Researcher: The target is PTS sugar transporter subunit IIB from unclassified Anaerolineae, possibly just one domain of it.

Target sequence: MEIKTACGAGQGSSLVLRMWTEDVVKEMGIEARVESMDVSAARSAKCDLVLTSKALVEVVSSPNHETRWVTNYIDKVSIREQLEAFCDGHGISYKKKGE

Starting nanobody: QVQLVESGGGLVQAGGSLRLSCAASGFTGSILAARWYRQAPGKEREWVAAIIYIDDRTYYADSVKGRFTISRDNAKNTVYLQMNSLKPEDTAVYYCNVVEILSPYDSYDYWGQGTQVTVSA

Computed backbone of the complex, before any changes:
């Protein structure tokens, strides 16, 4: 699946979100391609999922993709919760935390 | 050619301390972050700590919070992991990971060869 990260909370924030999302994807054992992108392009992105911040969810939401947001601080717990919910909604199997 | 060289591992008794070092060289781009991972025998590799180079924010796995500290020395291009109050469950090979920025929207990570930490009861 294709995941885009788009977060304009500060310099390099989309790359930091990408970094953590790649780590969580590996821990979950799911096949996913994770790429960062500019917020201005995220609304029109054709992919499976856009991960963003709460402040940007309405800016990037569109029918072109599913949109989920993580809390104001970017950490692995928030990202994992959103990826688990996405996978559950699409019947995608993943490794439980700690496995 | 990018090189990451870990050092500082060894055998220590429970309650002891070790400081791991990761000397980085050969980067042509900017560094986004450095991380420590560990892998115990028969287990999957797990994340331990991270430092974000943009603002020096640090992050820790719950199992090491309050005992381990990640830091860096900008002048030496070196990342450290100070490990205090060591427990037998901290026994693992510890790997340094460094994330290089390739473009505003792309990055690449590099791994060291690992250093063994053994904590005896």
């Amino acid at each position: 699946m294709e995941i885009k990260t788009a977060c304009g909370a500060g310099q390099g924030s989309s790359l930091v979100l990408r970094m953590w999302t790649e780590d969580v994807v590996k821990e979950m054992g799911i096949e996913a391609r994770v790429e960062s992108m500019d917020v201005s392009a995220a609304r029109s992105a054709k992919c499976d999922l856009v991960l963003t911040s709460k402040a940007l969810v309405e800016v990037v939401s569109s029918p072109n993709h599913e949109t989920r947001w993580v809390t104001n601080y970017i950490d692995k717990v928030s990202i994992r919760e959103q990826l688990e919910a996405f996978c559950d909604g699409h019947g995608i199997s993943y490794k439980k935390k700690g496995e | 050619q990018v090189q990451l060289v870990e050092s500082g591992g060894g055998l220590v008794q429970a309650g002891g301390s070790l400081r791991l070092s990761c000397a980085a060289s050969g980067f042509t781009g900017s560094i986004l972050a450095a991380r420590w991972y560990r892998q115990a025998p028969g287990k999957e590799r797990e994340w331990v700590a991270a430092i974000i180079y943009i603002d020096d924010r640090t992050y820790y796995a719950d199992s090491v919070k309050g005992r381990f500290t990640i830091s860096r020395d900008n002048a030496k291009n070196t990342v450290y992991l100070q490990m205090n109050s060591l427990k037998p469950e901290d026994t693992a090979v510890y790997y340094c990971n460094v994330v290089e920025i390739l473009s505003p929207y792309d990055s690449y990570d590099y791994w060291g060869q690992g250093t063994q930490v053994t904590v005896s009861a």

Modeller: Every structure and outcome here is predicted, and none rests on measurement.

Researcher: With Y105Q, numbering sequentially along the chain, would the nanobody hold the target more firmly?

Modeller: No, less firmly, by prediction. Binder Tyr105 in CDR3 makes backbone hydrogen bonds to target Arg18 and Ser36 and rests against Met37 and Asp38. The mutant cannot be placed reliably, so its contacts are unknown, but glutamine probably lacks the broad surface that the ring offers.

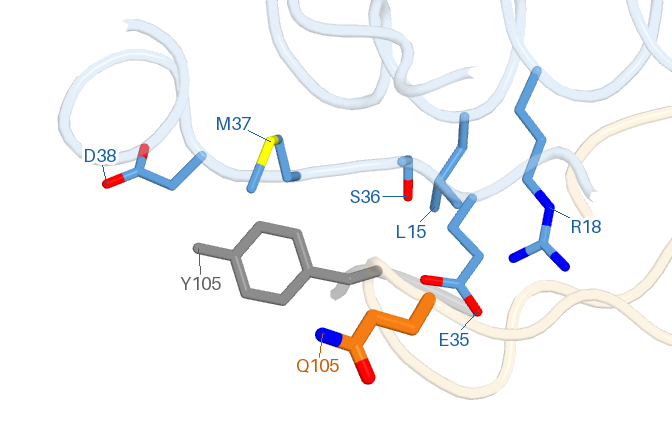
Y105Q overlaid on the earlier pose near target Arg18, Ser36, Met37 and Asp38, with the old side chain gray, the new one orange and target residues blue. Only one of the repeated predictions is pictured each time, with dashes for its possible hydrogen bonds; the text goes by what most predictions agree on, which may be fewer bonds.

Researcher: How does L32I/P104R affect the bound state?

Modeller: It is predicted to be destabilised. Binder Leu32 in CDR1 lies against target Leu15 and Val16, on a helix, while Pro104 in CDR3 only grazes Leu15. No trustworthy pose emerges. Isoleucine's different branching might fit poorly, or losing proline might loosen the loop; the pair cannot separate these.

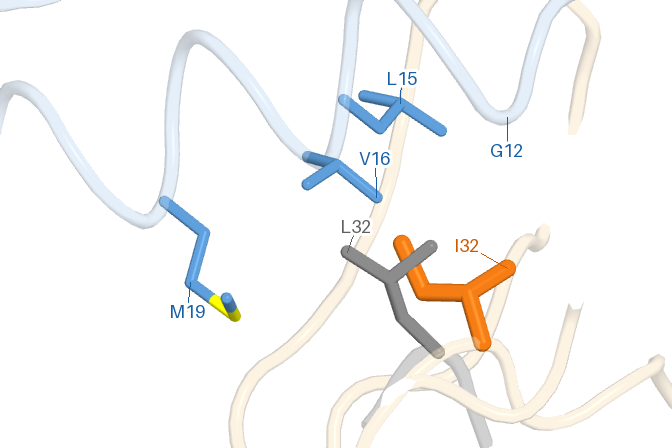
L32I beside target Gly12, Leu15, Val16 and Met19.

Researcher: Is D109N a gain, a loss or neutral for binding?

Modeller: A predicted gain. Neither aspartate nor asparagine at this CDR3 position keeps a steady contact with the target, so contacts do not explain it. Removing a negative charge might ease repulsion from acidic target residues such as Glu22, but that is conjecture. D109N enters the baseline.

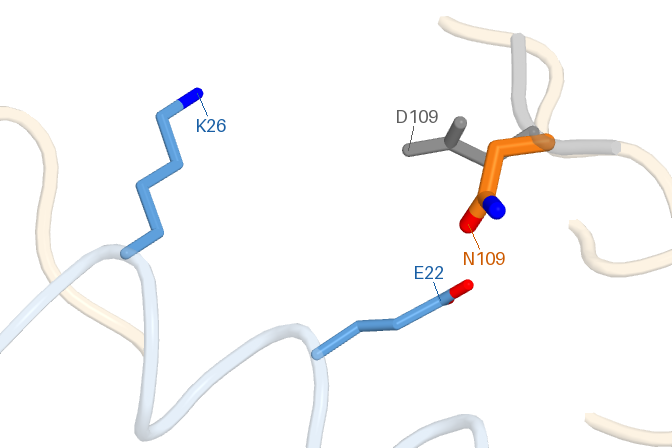
D109N with target Glu22 and Lys26.

Researcher: Is S103T/S107T worth making?

Modeller: Not for binding, as essentially no change is expected. Both CDR3 serines skim target Leu15, and Ser107 also brushes Arg18. Thr103 remains marginal, while Thr107, with its added methyl group, settles against Leu15. That extra contact brings the pair no evident benefit, so the serines stay.

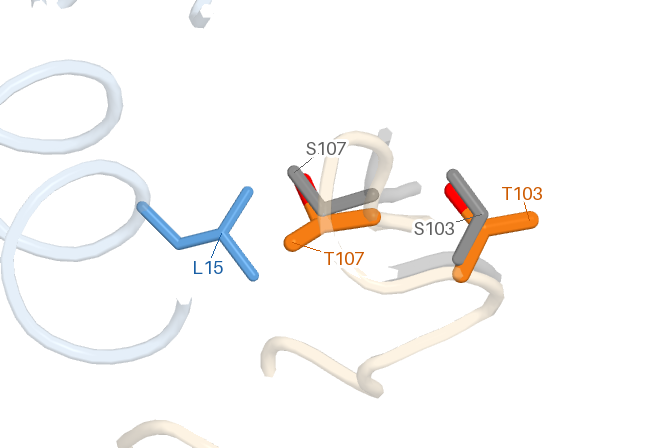
S103T and S107T around target Leu15.

Researcher: Will the target be bound less tightly after R35K?

Modeller: Yes, far less tightly in the prediction. Binder Arg35, assigned to CDR1, lies against Met19 and Trp20 of the target helix. Lysine keeps the charge, yet the complex has no dependable arrangement. Charge alone seems insufficient; arginine's flat guanidinium group may suit the sulfur-containing and aromatic side chains there.

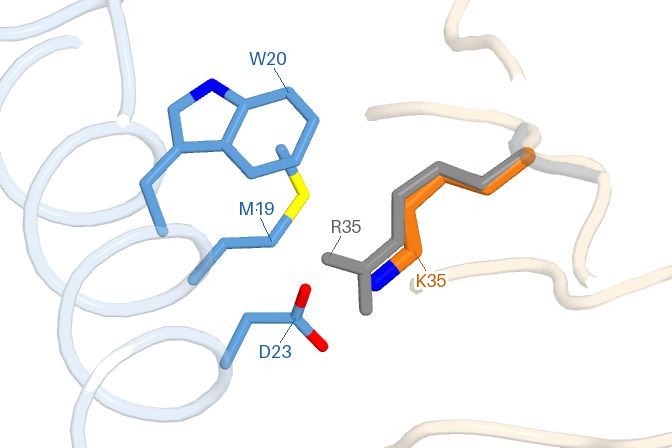
R35K superimposed on the earlier pose, with target Met19, Trp20 and Asp23.

Researcher: Would L32T give a firmer hold?

Modeller: No, a much weaker one is predicted. In the current baseline, binder Leu32 covers target Gly12, Leu15 and Val16, a nonpolar patch. Where the mutant sits is uncertain. Threonine is shorter and carries a hydroxyl, so it plausibly leaves that patch poorly covered.

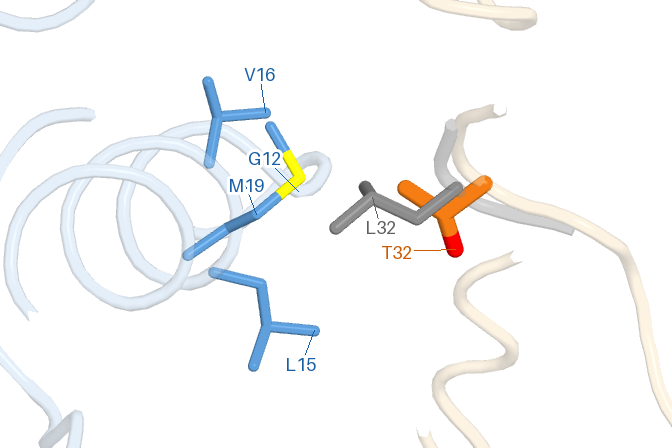
L32T set into the earlier pose beside target Gly12, Leu15, Val16 and Met19.

Researcher: What does R35F do to the bound state?

Modeller: It strongly destabilises the modelled complex, leaving no clear binding geometry. Phenylalanine might seem a natural partner for target Met19 and Trp20, but it has neither the flexible reach nor the charge of binder Arg35. A flat group alone appears insufficient too.

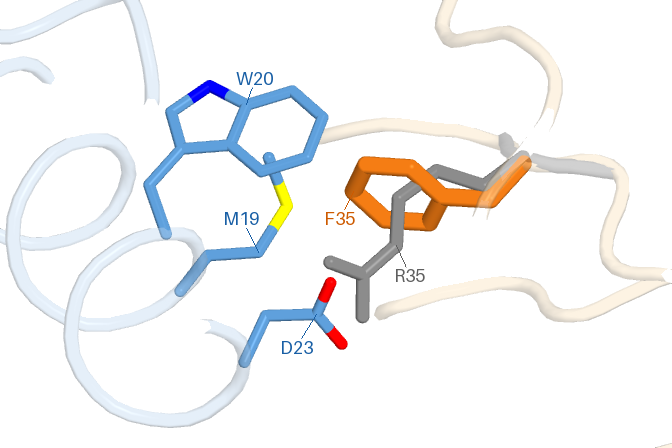
R35F overlaid on the earlier pose near target Met19, Trp20 and Asp23.

Researcher: Gain, loss or neutral for V99I/Y105D?

Modeller: A large predicted loss, with no reliable placement. In CDR3, binder Val99 touches target Met19, while Tyr105 now rests on Ser36, Met37 and Asp38 and adds a hydrogen bond to Asp38. Aspartate could repel that acidic residue, and isoleucine could crowd Met19. Either or both may be responsible.

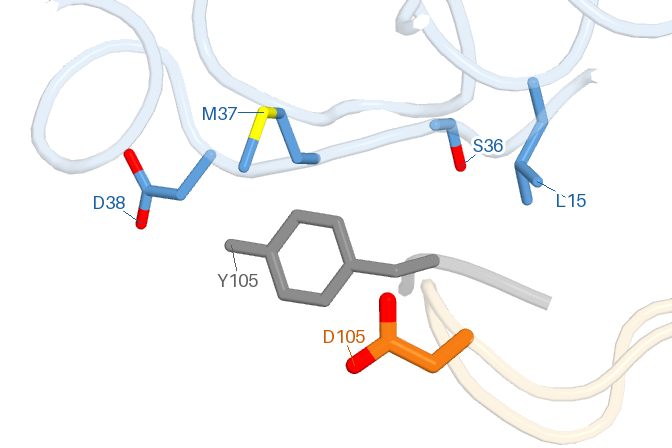
Y105D superimposed on the earlier pose, with target Leu15, Ser36, Met37 and Asp38.

Researcher: Is there a case for Y105N/S107G?

Modeller: Probably not; binding is predicted to fall sharply, and the new contacts cannot be read. Asparagine is too small to reproduce binder Tyr105's spread over target Ser36 to Asp38. Ser107 only brushes target Leu15 and Arg18, but glycine there could make CDR3 floppier, so the blame cannot be assigned.

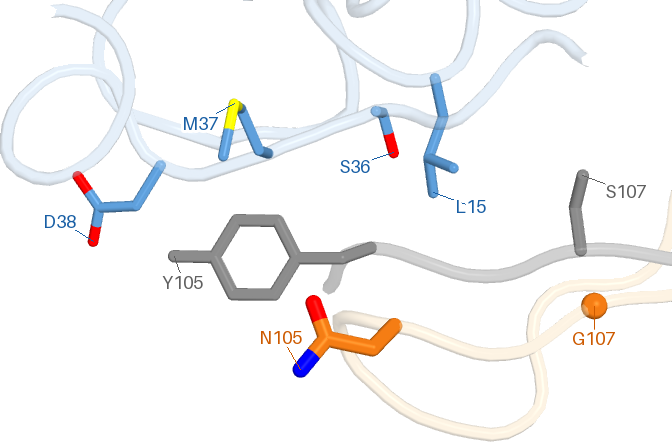
Y105N and S107G set into the earlier pose near target Leu15, Ser36, Met37 and Asp38.

Researcher: Does A50F/Y105R loosen the grip on the target?

Modeller: Yes, the grip is expected to weaken, and the pose is unresolved. Binder Ala50 in CDR2 sits against target Trp20, where phenylalanine may be too bulky. Arginine at binder position 105 could in principle pair with target Asp38, but it gives up the ring and brings positive charge near Arg18. Their separate effects are unknown.

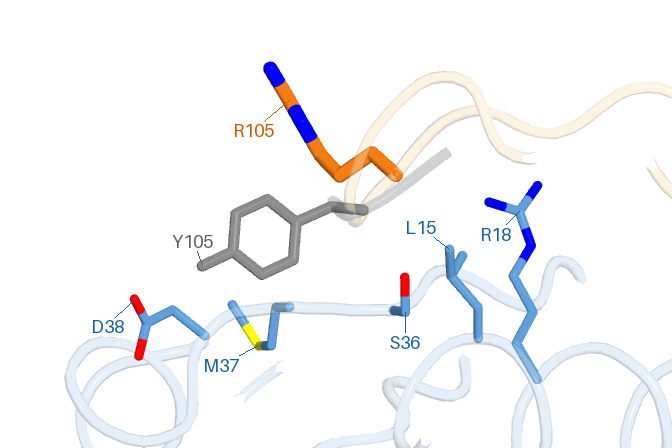
Y105R overlaid on the earlier pose beside target Leu15, Arg18, Ser36, Met37 and Asp38.

Researcher: Would the binder hold on more firmly with R35M?

Modeller: No, far less firmly, according to the prediction, which finds no convincing pose. Methionine imitates the greasy stem of binder Arg35 but lacks its tip. Together with lysine and phenylalanine, this suggests that the site by target Met19 and Trp20 needs arginine's combination of reach, flatness and charge.

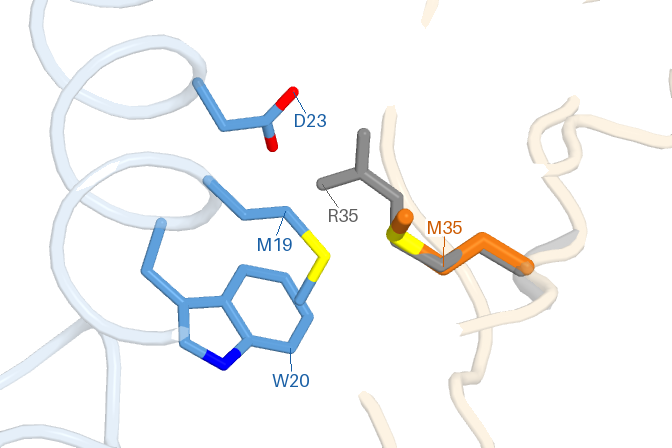
R35M superimposed on the earlier pose, with target Met19, Trp20 and Asp23.

Researcher: How would you characterise the impact of L32V?

Modeller: The computed bound state is greatly destabilised, and its geometry is uncertain. Valine is nonpolar, so threonine's hydroxyl cannot be the whole story at this position. Both are short and branch next to the backbone, which suggests that binder Leu32 needs its length and shape to cover target Gly12, Leu15 and Val16.

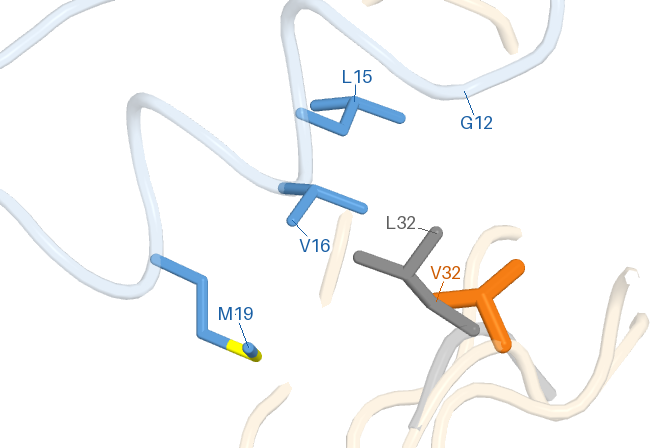
L32V set into the earlier pose near target Gly12, Leu15, Val16 and Met19.

Researcher: How would you label Y105Q now that the baseline carries D109N?

Modeller: A predicted loss, this time with readable contacts. Binder Gln105 lies against target Glu35, replacing tyrosine's contacts with Arg18 and Ser36 to Asp38. Binder Leu32 gains target Met19, and Pro104 gains a backbone hydrogen bond to target Arg18. However, binder Arg57 leaves target Ile74, and Asp106 loses its salt bridge to target Arg18. The rearrangement apparently cannot make up for the ring.

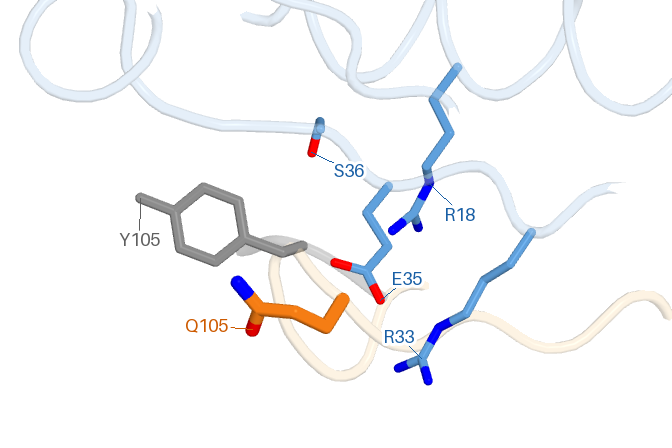
Y105Q with the earlier binder laid onto the new pose, beside target Arg18, Arg33, Glu35 and Ser36.

Researcher: Would R35T/Y105L be worthwhile?

Modeller: Probably not; a steep drop in binding is predicted, with no credible pose. Threonine lacks binder Arg35's reach toward target Met19 and Trp20. Leucine keeps position 105 hydrophobic but has no hydroxyl to offer target Asp38. Both positions are sensitive alone, so this says little about leucine itself.

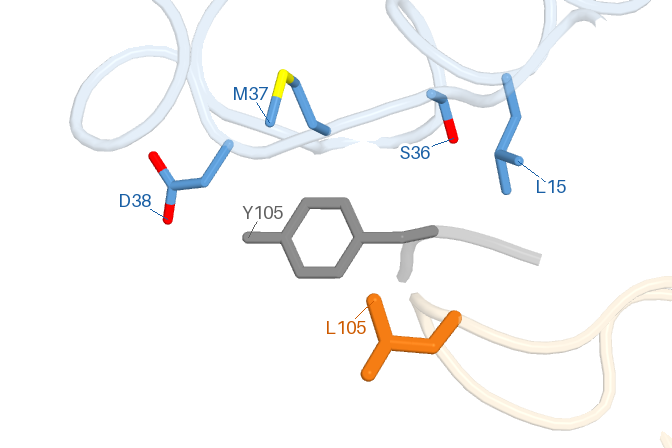
Y105L overlaid on the earlier pose near target Leu15, Ser36, Met37 and Asp38.

Researcher: Will the target be held less tightly after D55V/S103G?

Modeller: No, more tightly, as modelled. Binder Asp55 in CDR2 has no steady contact, whereas Val55 lightly touches Tyr73 and Ile74 in a target loop. Gly103 grazes target Leu15, as serine does. Binder Ile54 gains target Val16, and the salt bridge from binder Asp106 to target Arg18 disappears, so that bridge seems dispensable. Better nonpolar contact from CDR2 may help, though glycine could also let CDR3 relax. Both substitutions join the baseline.

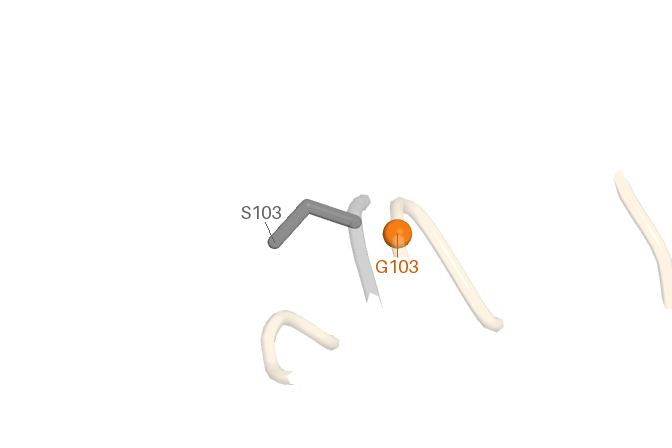
S103G, with no target residue close enough to be drawn.

Researcher: Would L32K/I101V make the hold firmer?

Modeller: No, it is predicted to be far weaker, and the binder finds no settled position. Lysine would bring charge to the nonpolar target patch of Gly12, Leu15 and Val16. Valine shortens binder Ile101, the CDR3 residue that leans on target Leu15. Both could harm the same patch, though neither is isolated here.

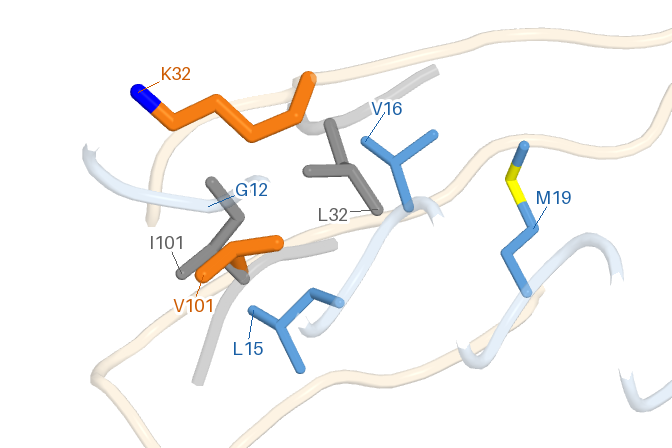
L32K and I101V superimposed on the earlier pose, with target Gly12, Leu15, Val16 and Met19.

Researcher: What is the effect of S30P/Y59N on the bound state?

Modeller: It is predicted to be stabilised. Binder Tyr59 in CDR2 rests against target Ile74 in the baseline, and Asn59 instead hydrogen bonds to that residue's backbone. A small amide suits an accessible loop backbone. Position 30 in CDR1 has no steady target contact either way, although proline might stiffen the loop. The credit belongs to the pair, and both are carried forward.

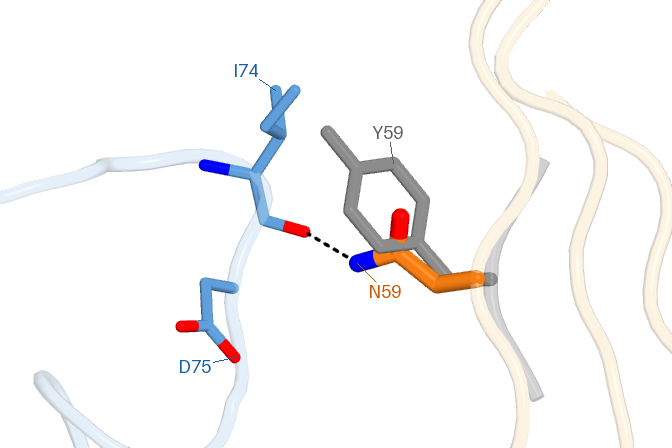
Y59N beside target Ile74 and Asp75.

Researcher: Gain, loss or neutral for R35N/S107W?

Modeller: A large loss is predicted, with no dependable pose. Asparagine is much shorter than binder Arg35 and is unlikely to cover target Met19 and Trp20. Tryptophan may crowd the spot where binder Ser107 skims target Leu15 and Arg18, but losing the arginine could be enough by itself.

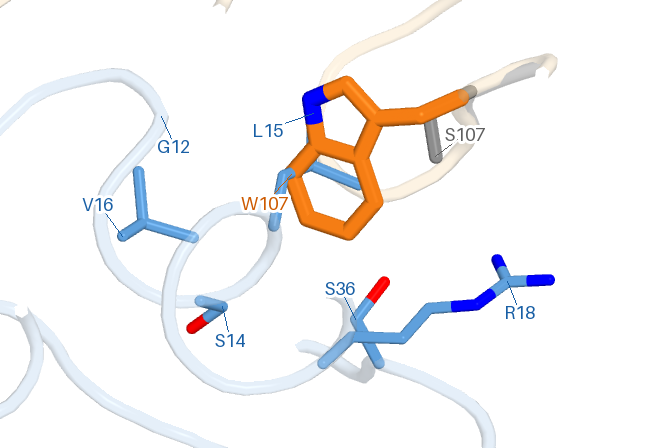
S107W set into the earlier pose near target Gly12, Ser14, Leu15, Val16, Arg18 and Ser36.

Researcher: Which design comes out best overall?

Modeller: The one carrying S30P/D55V/Y59N/S103G/D109N. It is predicted to bind far better than the starting nanobody, with a confidently modelled interface.

Its sequence: QVQLVESGGGLVQAGGSLRLSCAASGFTGPILAARWYRQAPGKEREWVAAIIYIVDRTNYADSVKGRFTISRDNAKNTVYLQMNSLKPEDTAVYYCNVVEILGPYDSYNYWGQGTQVTVSA

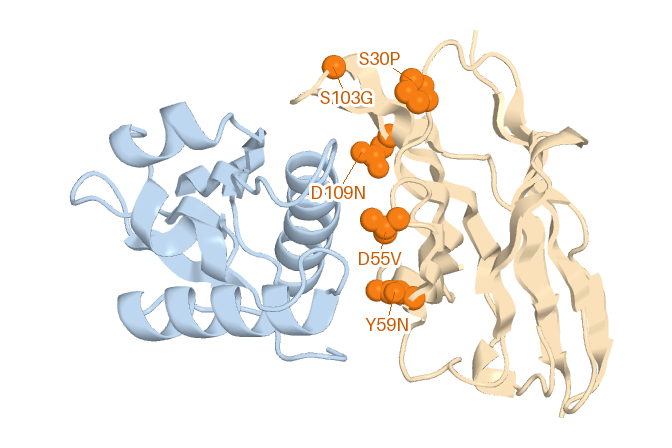
The whole final complex, with the target pale blue, the binder pale orange and side chains that differ from the start as orange spheres.

Researcher: What does this target want from a binder?

Modeller: The predictions favor close, mostly nonpolar coverage of the target helix bearing Leu15, Val16, Met19 and Trp20. On the binder, that means leucine at 32 and arginine at 35, supported by Ala33, Trp47, Ala50, Ile52, Ile54, Val99 and Ile101. They also favor tyrosine at binder position 105, resting on target Ser36 to Asp38 and hydrogen bonding to both.

Around target Ile74, the best design offers nonpolar Val55, contact from Arg57 and a hydrogen bond from Asn59, though Val55 and Asn59 each arrive with another substitution. Binder Asn109 is favored over aspartate without any steady contact. In the framework, binder Tyr37 hydrogen bonds to target Asp23, while Glu44 and Asp62 form salt bridges with target Lys95 and Lys97, respectively; their importance is untested.

The predictions argue against shortening Leu32, replacing Arg35 even with lysine, or giving up the ring of Tyr105. They favor preserving those three binder residues and making changes around the edges of the interface.